# Designing a binder for a helical face of chorismate mutase

One arginine stands out on this stretch of chorismate mutase, the enzyme that converts chorismate to prephenate. Its long, positively charged side chain sits among greasy neighbors, so a binder has to satisfy a charge and cover an oily surface in the same small area. The target here comes from a Gemmatimonadaceae bacterium, and the binder is a 70-residue miniprotein. The structures and binding effects below were all calculated; none was measured in a lab.

Target sequence: MQTTSNQTDRTPDRTPDRDREQQRASDRVDTLRASIDRIDEMLISLVGERQRLARAVGVAKRTACLPPVDSARESDVIQRIAGLASDHGVSDHEARLLADQLIRLARTTQGLPMVSRGGAAA

Starting binder sequence: SLSPEDRRQLLSIIAKLRRGVRRISRGLFEEADKFPPGSAADELLREVAENIARINLALADEWEREVRAA

Predicted structure:
């Protein structure tokens, strides 16, 4: 029994179907962006803890009389992060960009210069 | 509101994040165990492990409630 009662207060027409599809796509974009914002909250909290460890490393380096910049360690960080990338759906290029920024953040929180120079010359 | 498919996908992401958070925290506690109890390294690693778990599991709980309410 197919009653033909479309609600008479609605305007069923074929053009608005495309408008409704566009609105649903827009709503989905908003939902996905909100989900990314949740990921960003977790990401920044992990970066904060990473920075705490980086600061502790800086203190330990000074106590041990080790050089403040360790290029071998920085290269190892890049290689380790790049090596993880494929397992997590991150391109090699994206991973290396992120690793470079993490190195910069670690230097910043340790109070190190962006360019390593001999201390007596500065 | 969320489609059933989107809800399932988001809940799956949240579950995966919880497992990763717990794995990271557990690994840091295991590293702390390699140092003398009460040493600076022991205390730092335990504090970091606790912060990572506490903060991110709470965020996951908040996010999950939003997903289930939507």
């Amino acid at each position: 029994m197919q009653t033909t009662s479309n609600q008479t207060d609605r305007t069923p027409d074929r053009t608005p179907d495309r408008d409704r599809e566009q609105q649903r796509a827009s709503d989905r974009v908003d939902t996905l962006r909100a989900s990314i914002d949740r990921i960003d909250e977790m990401l920044i909290s992990l970066v904060g803890e990473r920075q705490r460890l980086a600061r502790a490393v800086g203190v330990a380096k000074r106590t041990a009389c080790l050089p403040p910049v360790d290029s071998a360690r920085e290269s190892d960080v890049i290689q380790r992060i790049a090596g993880l990338a494929s397992d997590h759906g991150v391109s090699d290029h994206e991973a290396r960009l992120l690793a470079d920024q993490l190195i910069r953040l670690a230097r910043t929180t340790q109070g190190l210069p962006m360019v390593s120079r001999g201390g007596a010359a500065a | 509101s969320l489609s059933p498919e989107d809800r399932r996908q988001l809940l799956s992401i949240i579950a995966k994040l919880r497992r990763g958070v717990r794995r990271i925290s557990r690994g840091l506690f295991e590293e702390a165990d390699k140092f003398p109890p009460g040493s600076a390294a022991d205390e730092l690693l335990r504090e970091v492990a606790e912060n990572i778990a506490r903060i991110n599991l709470a965020l996951a709980d908040e996010w999950e409630r939003e997903v289930r309410a939507a």

The arginine is Arg38. In the starting model, the binder's Glu62 and Glu66 both form salt bridges with it, while the binder's Trp63 lies against it and the target's Ser35 and Ile39. Most of the contacts come from the binder's second helix, which runs along target helices. Nearer the binder's start, Leu2 touches the target's Thr31, and Asp6 pairs with Arg28. Each step below changes one or two binder residues in the current lead, which at first is the starting design.

## L59K

What happens when a greasy residue in the second helix becomes a charged one? Leu59 rests on the target's Glu41 and Met42, and this replacement puts a lysine there.

The variant comes out behind in the prediction, so Leu59 stays. Lys59 still reaches both Glu41 and Met42. Its positive charge could suit Glu41, but it is probably a poorer partner than leucine for oily Met42.

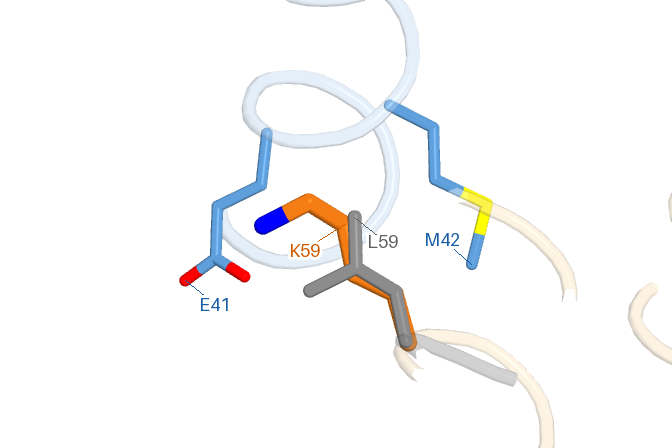
L59K on the binder, with the old side chain in gray, the new one in orange, and the target's Glu41 and Met42 in blue. Throughout, dashed lines are the polar contacts of just the one model drawn; the text goes by what most predictions agree on, which may be fewer bonds.

## L59Y

Could a large aromatic ring do leucine's job at the same position? Tyrosine is bulkier than Leu59 and carries a polar hydroxyl, but much of it is still greasy. The residue it replaces lies against Glu41 and Met42.

Computed binding is essentially unchanged, and the current lead stays as it was. Tyr59 keeps both contacts, perhaps because its ring offers Met42 enough nonpolar surface to stand in for leucine.

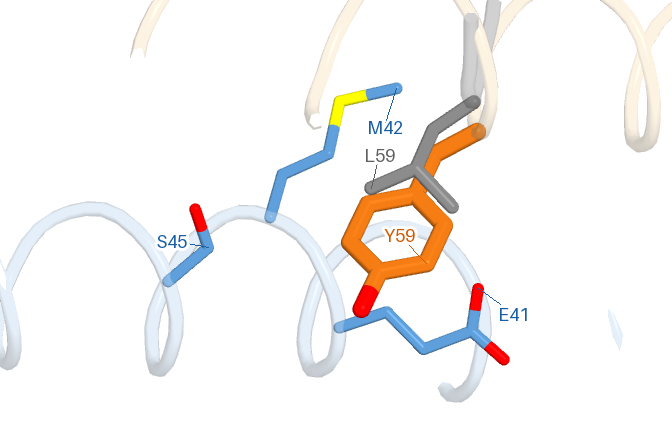
L59Y on the binder, shown with the target's Glu41, Met42 and Ser45.

## L2I + L59E

Can a subtle change and a drastic one work together? In the binder's opening loop, Leu2, which touches Thr31, becomes isoleucine. In the second helix, Leu59 becomes glutamate, placing a negative charge where leucine met Glu41 and Met42.

The pair is less likely to bind, by the model, and neither replacement is kept. The predicted complex is too uncertain to show what either new residue touches. A glutamate facing Glu41 could be repelled, but this step can't separate its effect from that of Ile2.

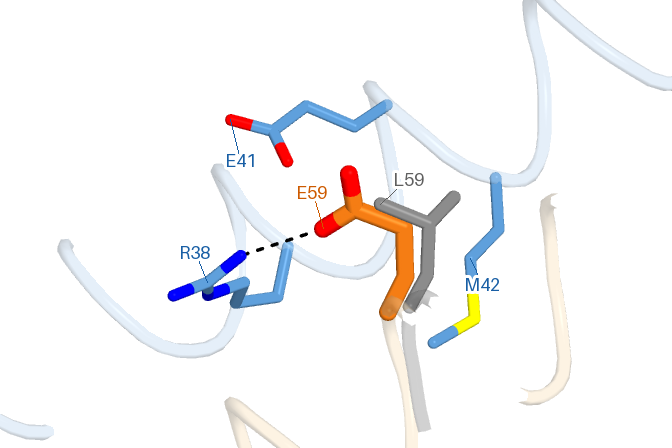
L59E on the binder, shown with the target's Arg38, Glu41 and Met42.

## L2T + N56K

What if both ends of the interface change at once? Leu2 becomes threonine, which is smaller and more polar. Asn56, in the middle of the second helix, hydrogen-bonds to the target's Ser45 and now becomes lysine.

The calculation strongly disfavors this pair, and the lead is unchanged. Again the modelled placement is too unsure to read new contacts at either position, so the contacts can't explain the drop or say which replacement matters more.

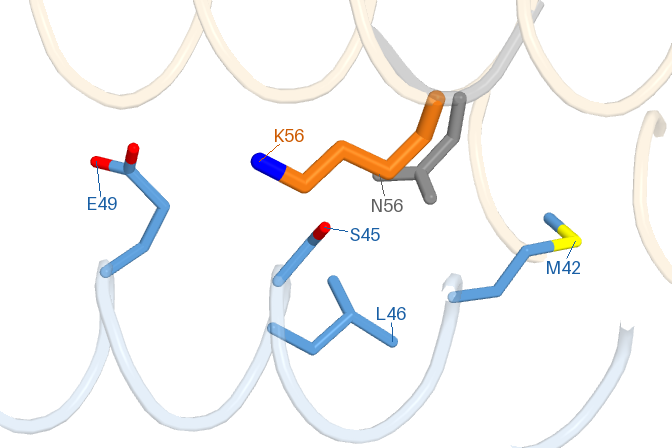
N56K on the binder, shown with the target's Met42, Ser45, Leu46 and Glu49.

## D6W

Does the first helix need its charge? Asp6 forms a salt bridge with the target's Arg28, and the replacement swaps that small acid for tryptophan, the largest aromatic side chain.

The prediction sees no real difference, so Asp6 remains. Trp6 gives up the salt bridge but lies against both Arg28 and Leu32. That broad nonpolar surface may roughly make up for the lost charge pairing.

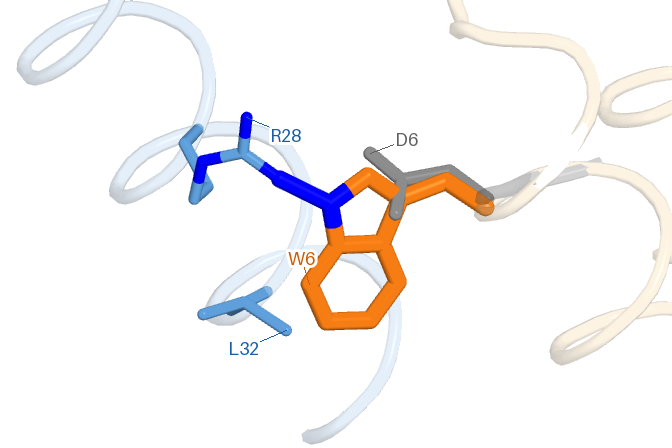
D6W on the binder, shown with the target's Arg28 and Leu32.

## L59I

How much can the shape of a side chain matter if its greasiness barely changes? Leucine and isoleucine have the same atoms, branched differently. Here Leu59, resting on Glu41 and Met42, becomes isoleucine.

This version is favored by the calculation and becomes the current lead, carrying Ile59 forward. Ile59 keeps both old contacts and adds Arg38. Elsewhere, Trp63 now hydrogen-bonds to Ser35, Val48 reaches Glu49, and Asp6 lies closer against Arg28. The new branching may simply fit this surface better.

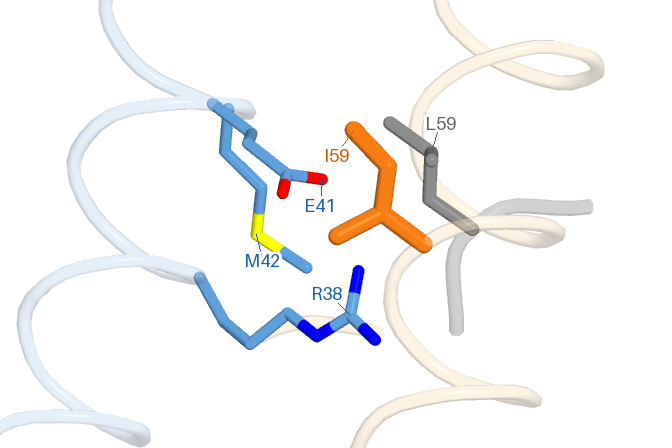
L59I on the binder, shown with the target's Arg38, Glu41 and Met42.

## N56L

Would a greasy residue serve better than a polar one at the center of the helix? In the current lead, Asn56 hydrogen-bonds to Ser45 and also touches Met42. The replacement is leucine, which can't form that bond through its side chain.

Computed binding goes down sharply, and Asn56 stays. Leu56 keeps Met42 and adds Leu46, but the link to Ser45 is gone. The extra oily contact apparently doesn't pay for leaving a polar partner unsatisfied.

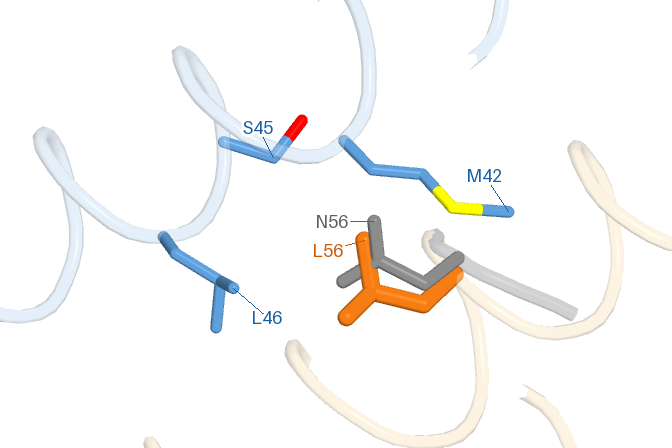
N56L on the binder, shown with the target's Met42, Ser45 and Leu46.

## I55D + E62I

Can charge be moved along the helix? Ile55 barely meets Ser45 and becomes aspartate. Glu62, which has a salt bridge with Arg38, becomes isoleucine.

The pair comes out ahead in the prediction, and both replacements join the current lead. The contacts alone don't account for it: Asp55 sits near Glu49, another negative charge, and Ile62 only grazes Arg38. Glu66 still pairs with that arginine, which may make Glu62 less necessary. The gain belongs to the pair, as neither change is tested alone.

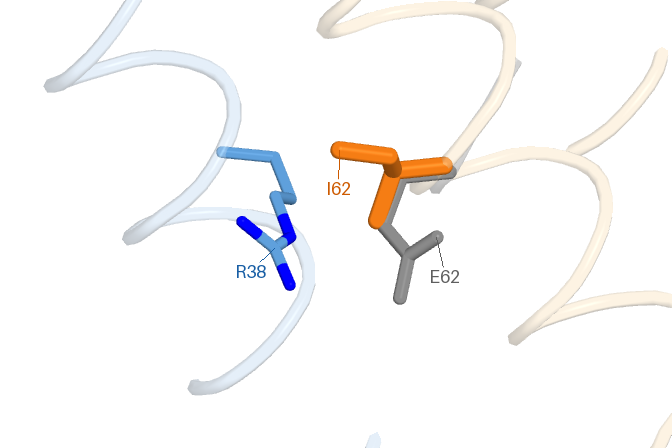
E62I on the binder, shown with the target's Arg38.

## I59L + I62E

What if two positions return to their starting residues while Asp55 stays? Ile59, which touches Arg38, Glu41 and Met42, goes back to leucine. Ile62, which hardly meets Arg38, goes back to glutamate.

This pair is expected to reduce affinity by a wide margin, so both isoleucines stay. Glu62 does recover its salt bridge with Arg38, but Leu59 no longer touches that arginine, and Trp63 loses Met42. Regaining one charge pair doesn't seem to offset the lost packing, though the two changes can't be told apart.

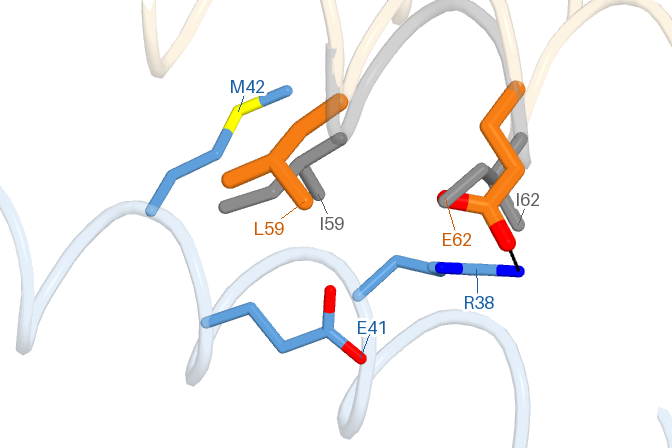
I59L and I62E on the binder, shown with the target's Arg38, Glu41 and Met42.

## L2I

Does the branching of a greasy side chain matter in the opening loop too? Leu2 rests on Thr31, and isoleucine now takes its place, this time as the only change.

The result is more likely to bind, by the model, and Ile2 enters the current lead. Its own contact with Thr31 is unchanged. What appears is next door, where the backbone of the binder's Ser1 hydrogen-bonds to the target's Asp27. Isoleucine may help settle the loop in a position that allows this.

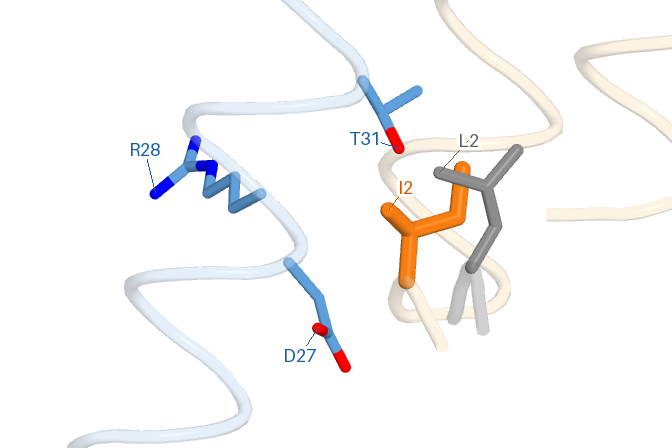
L2I on the binder, shown with the target's Asp27, Arg28 and Thr31.

## I2L + I59L

Are the two isoleucines interchangeable with leucines in this newer background? Ile2 touches Thr31, and Ile59 touches Arg38, Glu41 and Met42. Both become leucine.

The double replacement falls far behind in the prediction, and the lead keeps both isoleucines. Leu2 still meets Thr31, but Ser1's backbone bond to Asp27 disappears, and Leu59 loses Arg38. Side-chain shape is the likely issue, since greasiness hardly changes, but the loss can't be divided between the two sites.

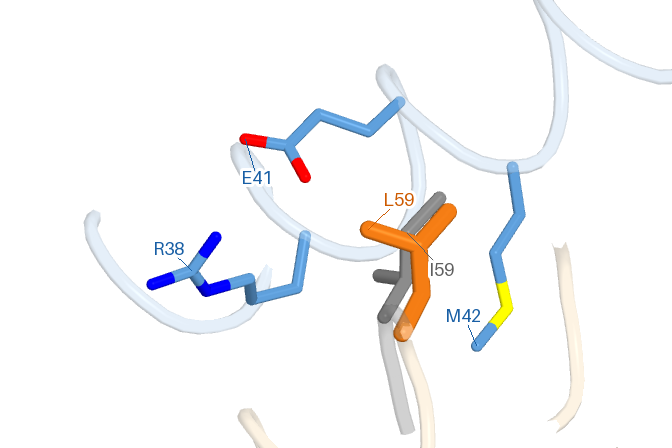
I59L on the binder, shown with the target's Arg38, Glu41 and Met42.

## L17F + N51T

Can the first helix add an aromatic contact while the second gets a smaller polar residue? Leu17 scarcely meets Met42 and becomes phenylalanine. Asn51, which hydrogen-bonds to Glu49 and lies against it, becomes threonine.

The calculation disfavors this combination heavily, and neither change is kept. Phe17 does settle on Met42, and Ala70 gains Thr31. However, Thr51 touches Glu49 without the hydrogen bond, and Asn56 loses Met42. Losing polar pairing may outweigh the new greasy contact, but the step doesn't show which replacement is responsible.

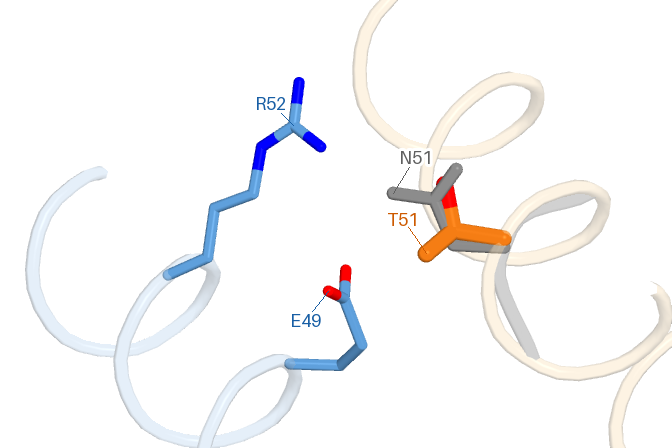
N51T on the binder, shown with the target's Glu49 and Arg52.

## E66H

Does Arg38 need a full negative charge opposite it, or will a polar ring do? Glu66, near the end of the second helix, forms a salt bridge with Arg38. Histidine replaces it.

Computed binding drops a long way, so Glu66 stays. His66 manages a hydrogen bond to Arg38 but can't supply the negative charge, the likeliest reason for the loss. Ser1's bond to Asp27 also vanishes from the model.

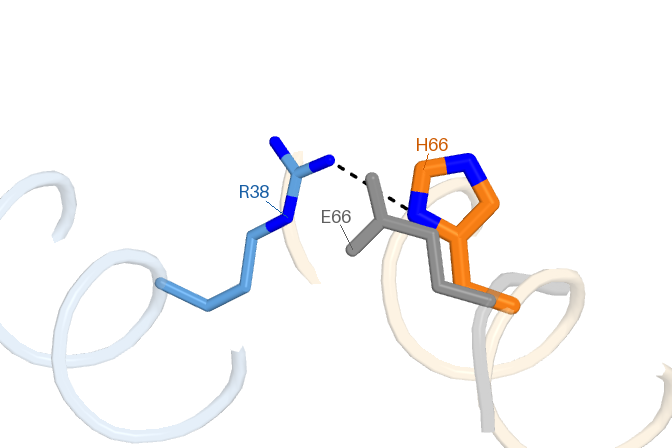
E66H on the binder, shown with the target's Arg38.

## I2Q

Could a polar side chain work beside Thr31, which is itself partly polar? Ile2 lies against that threonine, and glutamine now replaces it.

The variant is expected to reduce affinity, and Ile2 is retained. Gln2 makes no lasting contact with the target. A flexible, polar side chain probably gains less from resting on this surface than a greasy one does.

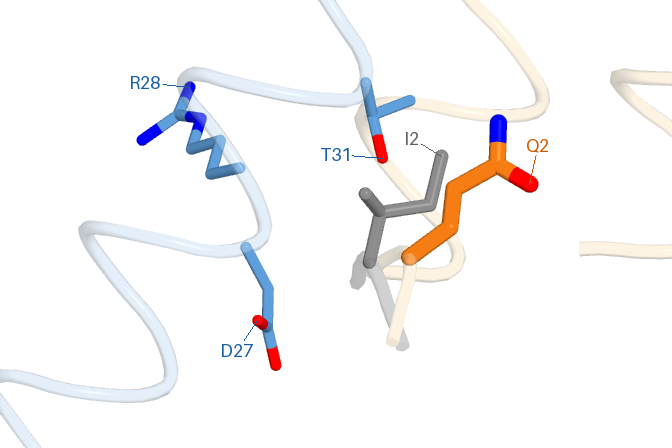
I2Q on the binder, shown with the target's Asp27, Arg28 and Thr31.

## L44E + I62R

Can new salt bridges replace greasy contacts at two places? Leu44, at the near end of the second helix, rests on the target's Leu53 and becomes glutamate. Ile62, barely in reach of Arg38, becomes arginine.

By the model, this pair is much less likely to bind, and the lead is unchanged. Both newcomers find partners: Glu44 pairs with Arg52 and touches Ala56, while Arg62 pairs with Glu41. But Leu53 loses its greasy partner, and Arg62 sits close to the like-charged Arg38. Either could be costly, and the step doesn't separate them.

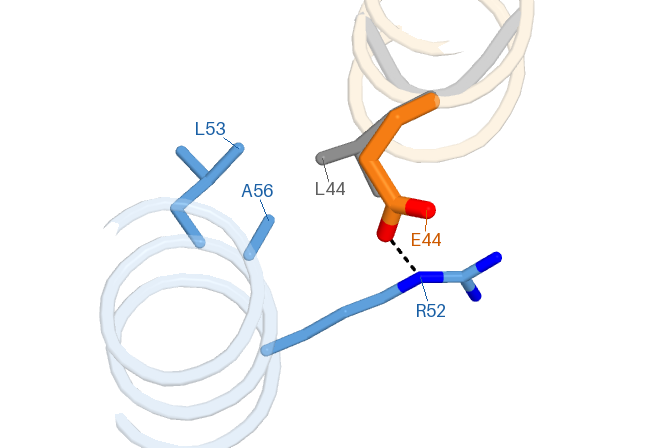
L44E on the binder, shown with the target's Arg52, Leu53 and Ala56.

## I59K

Does lysine fare any differently at position 59 now that the surroundings have changed? Ile59 touches Arg38, Glu41 and Met42, and this replacement again brings in a positive charge.

Predicted affinity falls steeply, and Ile59 stays. Lys59 keeps Glu41 and Met42 but loses Arg38, and Ser1's bond to Asp27 is lost as well. As with the earlier lysine, a charged side chain is probably a weaker match for this partly oily spot.

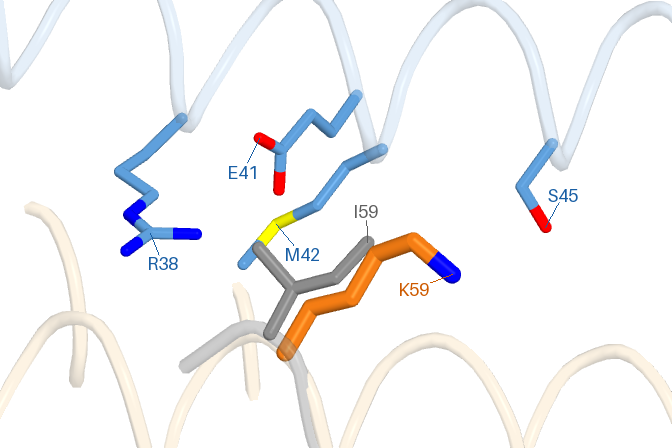
I59K on the binder, shown with the target's Arg38, Glu41, Met42 and Ser45.

## The final design

The best design overall is the lead that includes L2I, I55D, L59I and E62I. It is predicted to bind far better than the starting design, and its modelled interface is confident.

Final binder sequence: SISPEDRRQLLSIIAKLRRGVRRISRGLFEEADKFPPGSAADELLREVAENIARDNLAIADIWEREVRAA

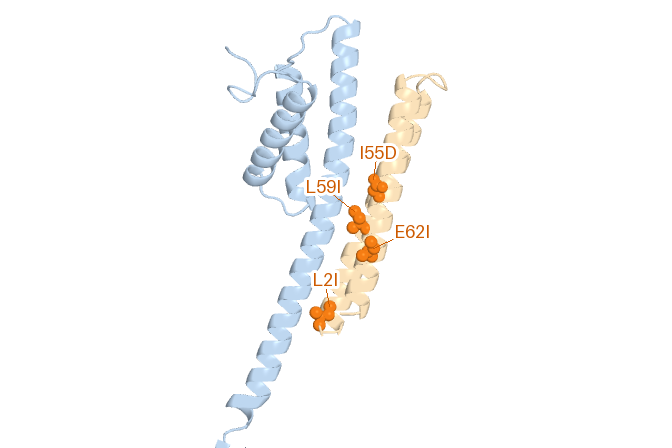
The whole final complex, with the target in pale blue, the binder in pale orange, and the side chains that differ from the start as orange spheres.

## What this target wants from a binder

The predictions favor a second helix that is greasy and polar in the right places. At position 59, beside Arg38, Glu41 and Met42, they favor isoleucine. Leucine and tyrosine were about level with each other there, and lysine did worse both times. Position 2 also favors isoleucine, against Thr31, while glutamine loses its hold.

The polar positions are just as particular. Position 56 favors asparagine, which bonds to Ser45, over leucine. Position 66 favors a negatively charged glutamate for Arg38, and histidine is a poor substitute. Position 6 is more tolerant, since aspartate and tryptophan came out about equal near Arg28.

Other lessons are less certain because changes came together. Keeping Leu44 on Leu53 and Asn51 on Glu49 looks sensible, but neither was tested alone. The same goes for Asp55 and Ile62, which helped as a pair for reasons the contacts don't show. Trp63, Glu47, Val48 and Ile52 also line the final interface, though they were never varied.

What to avoid, by these predictions, is trading a matched polar contact for extra grease, or placing a lysine on the patch around Met42. A new salt bridge is no guarantee of better binding if good packing is lost along the way.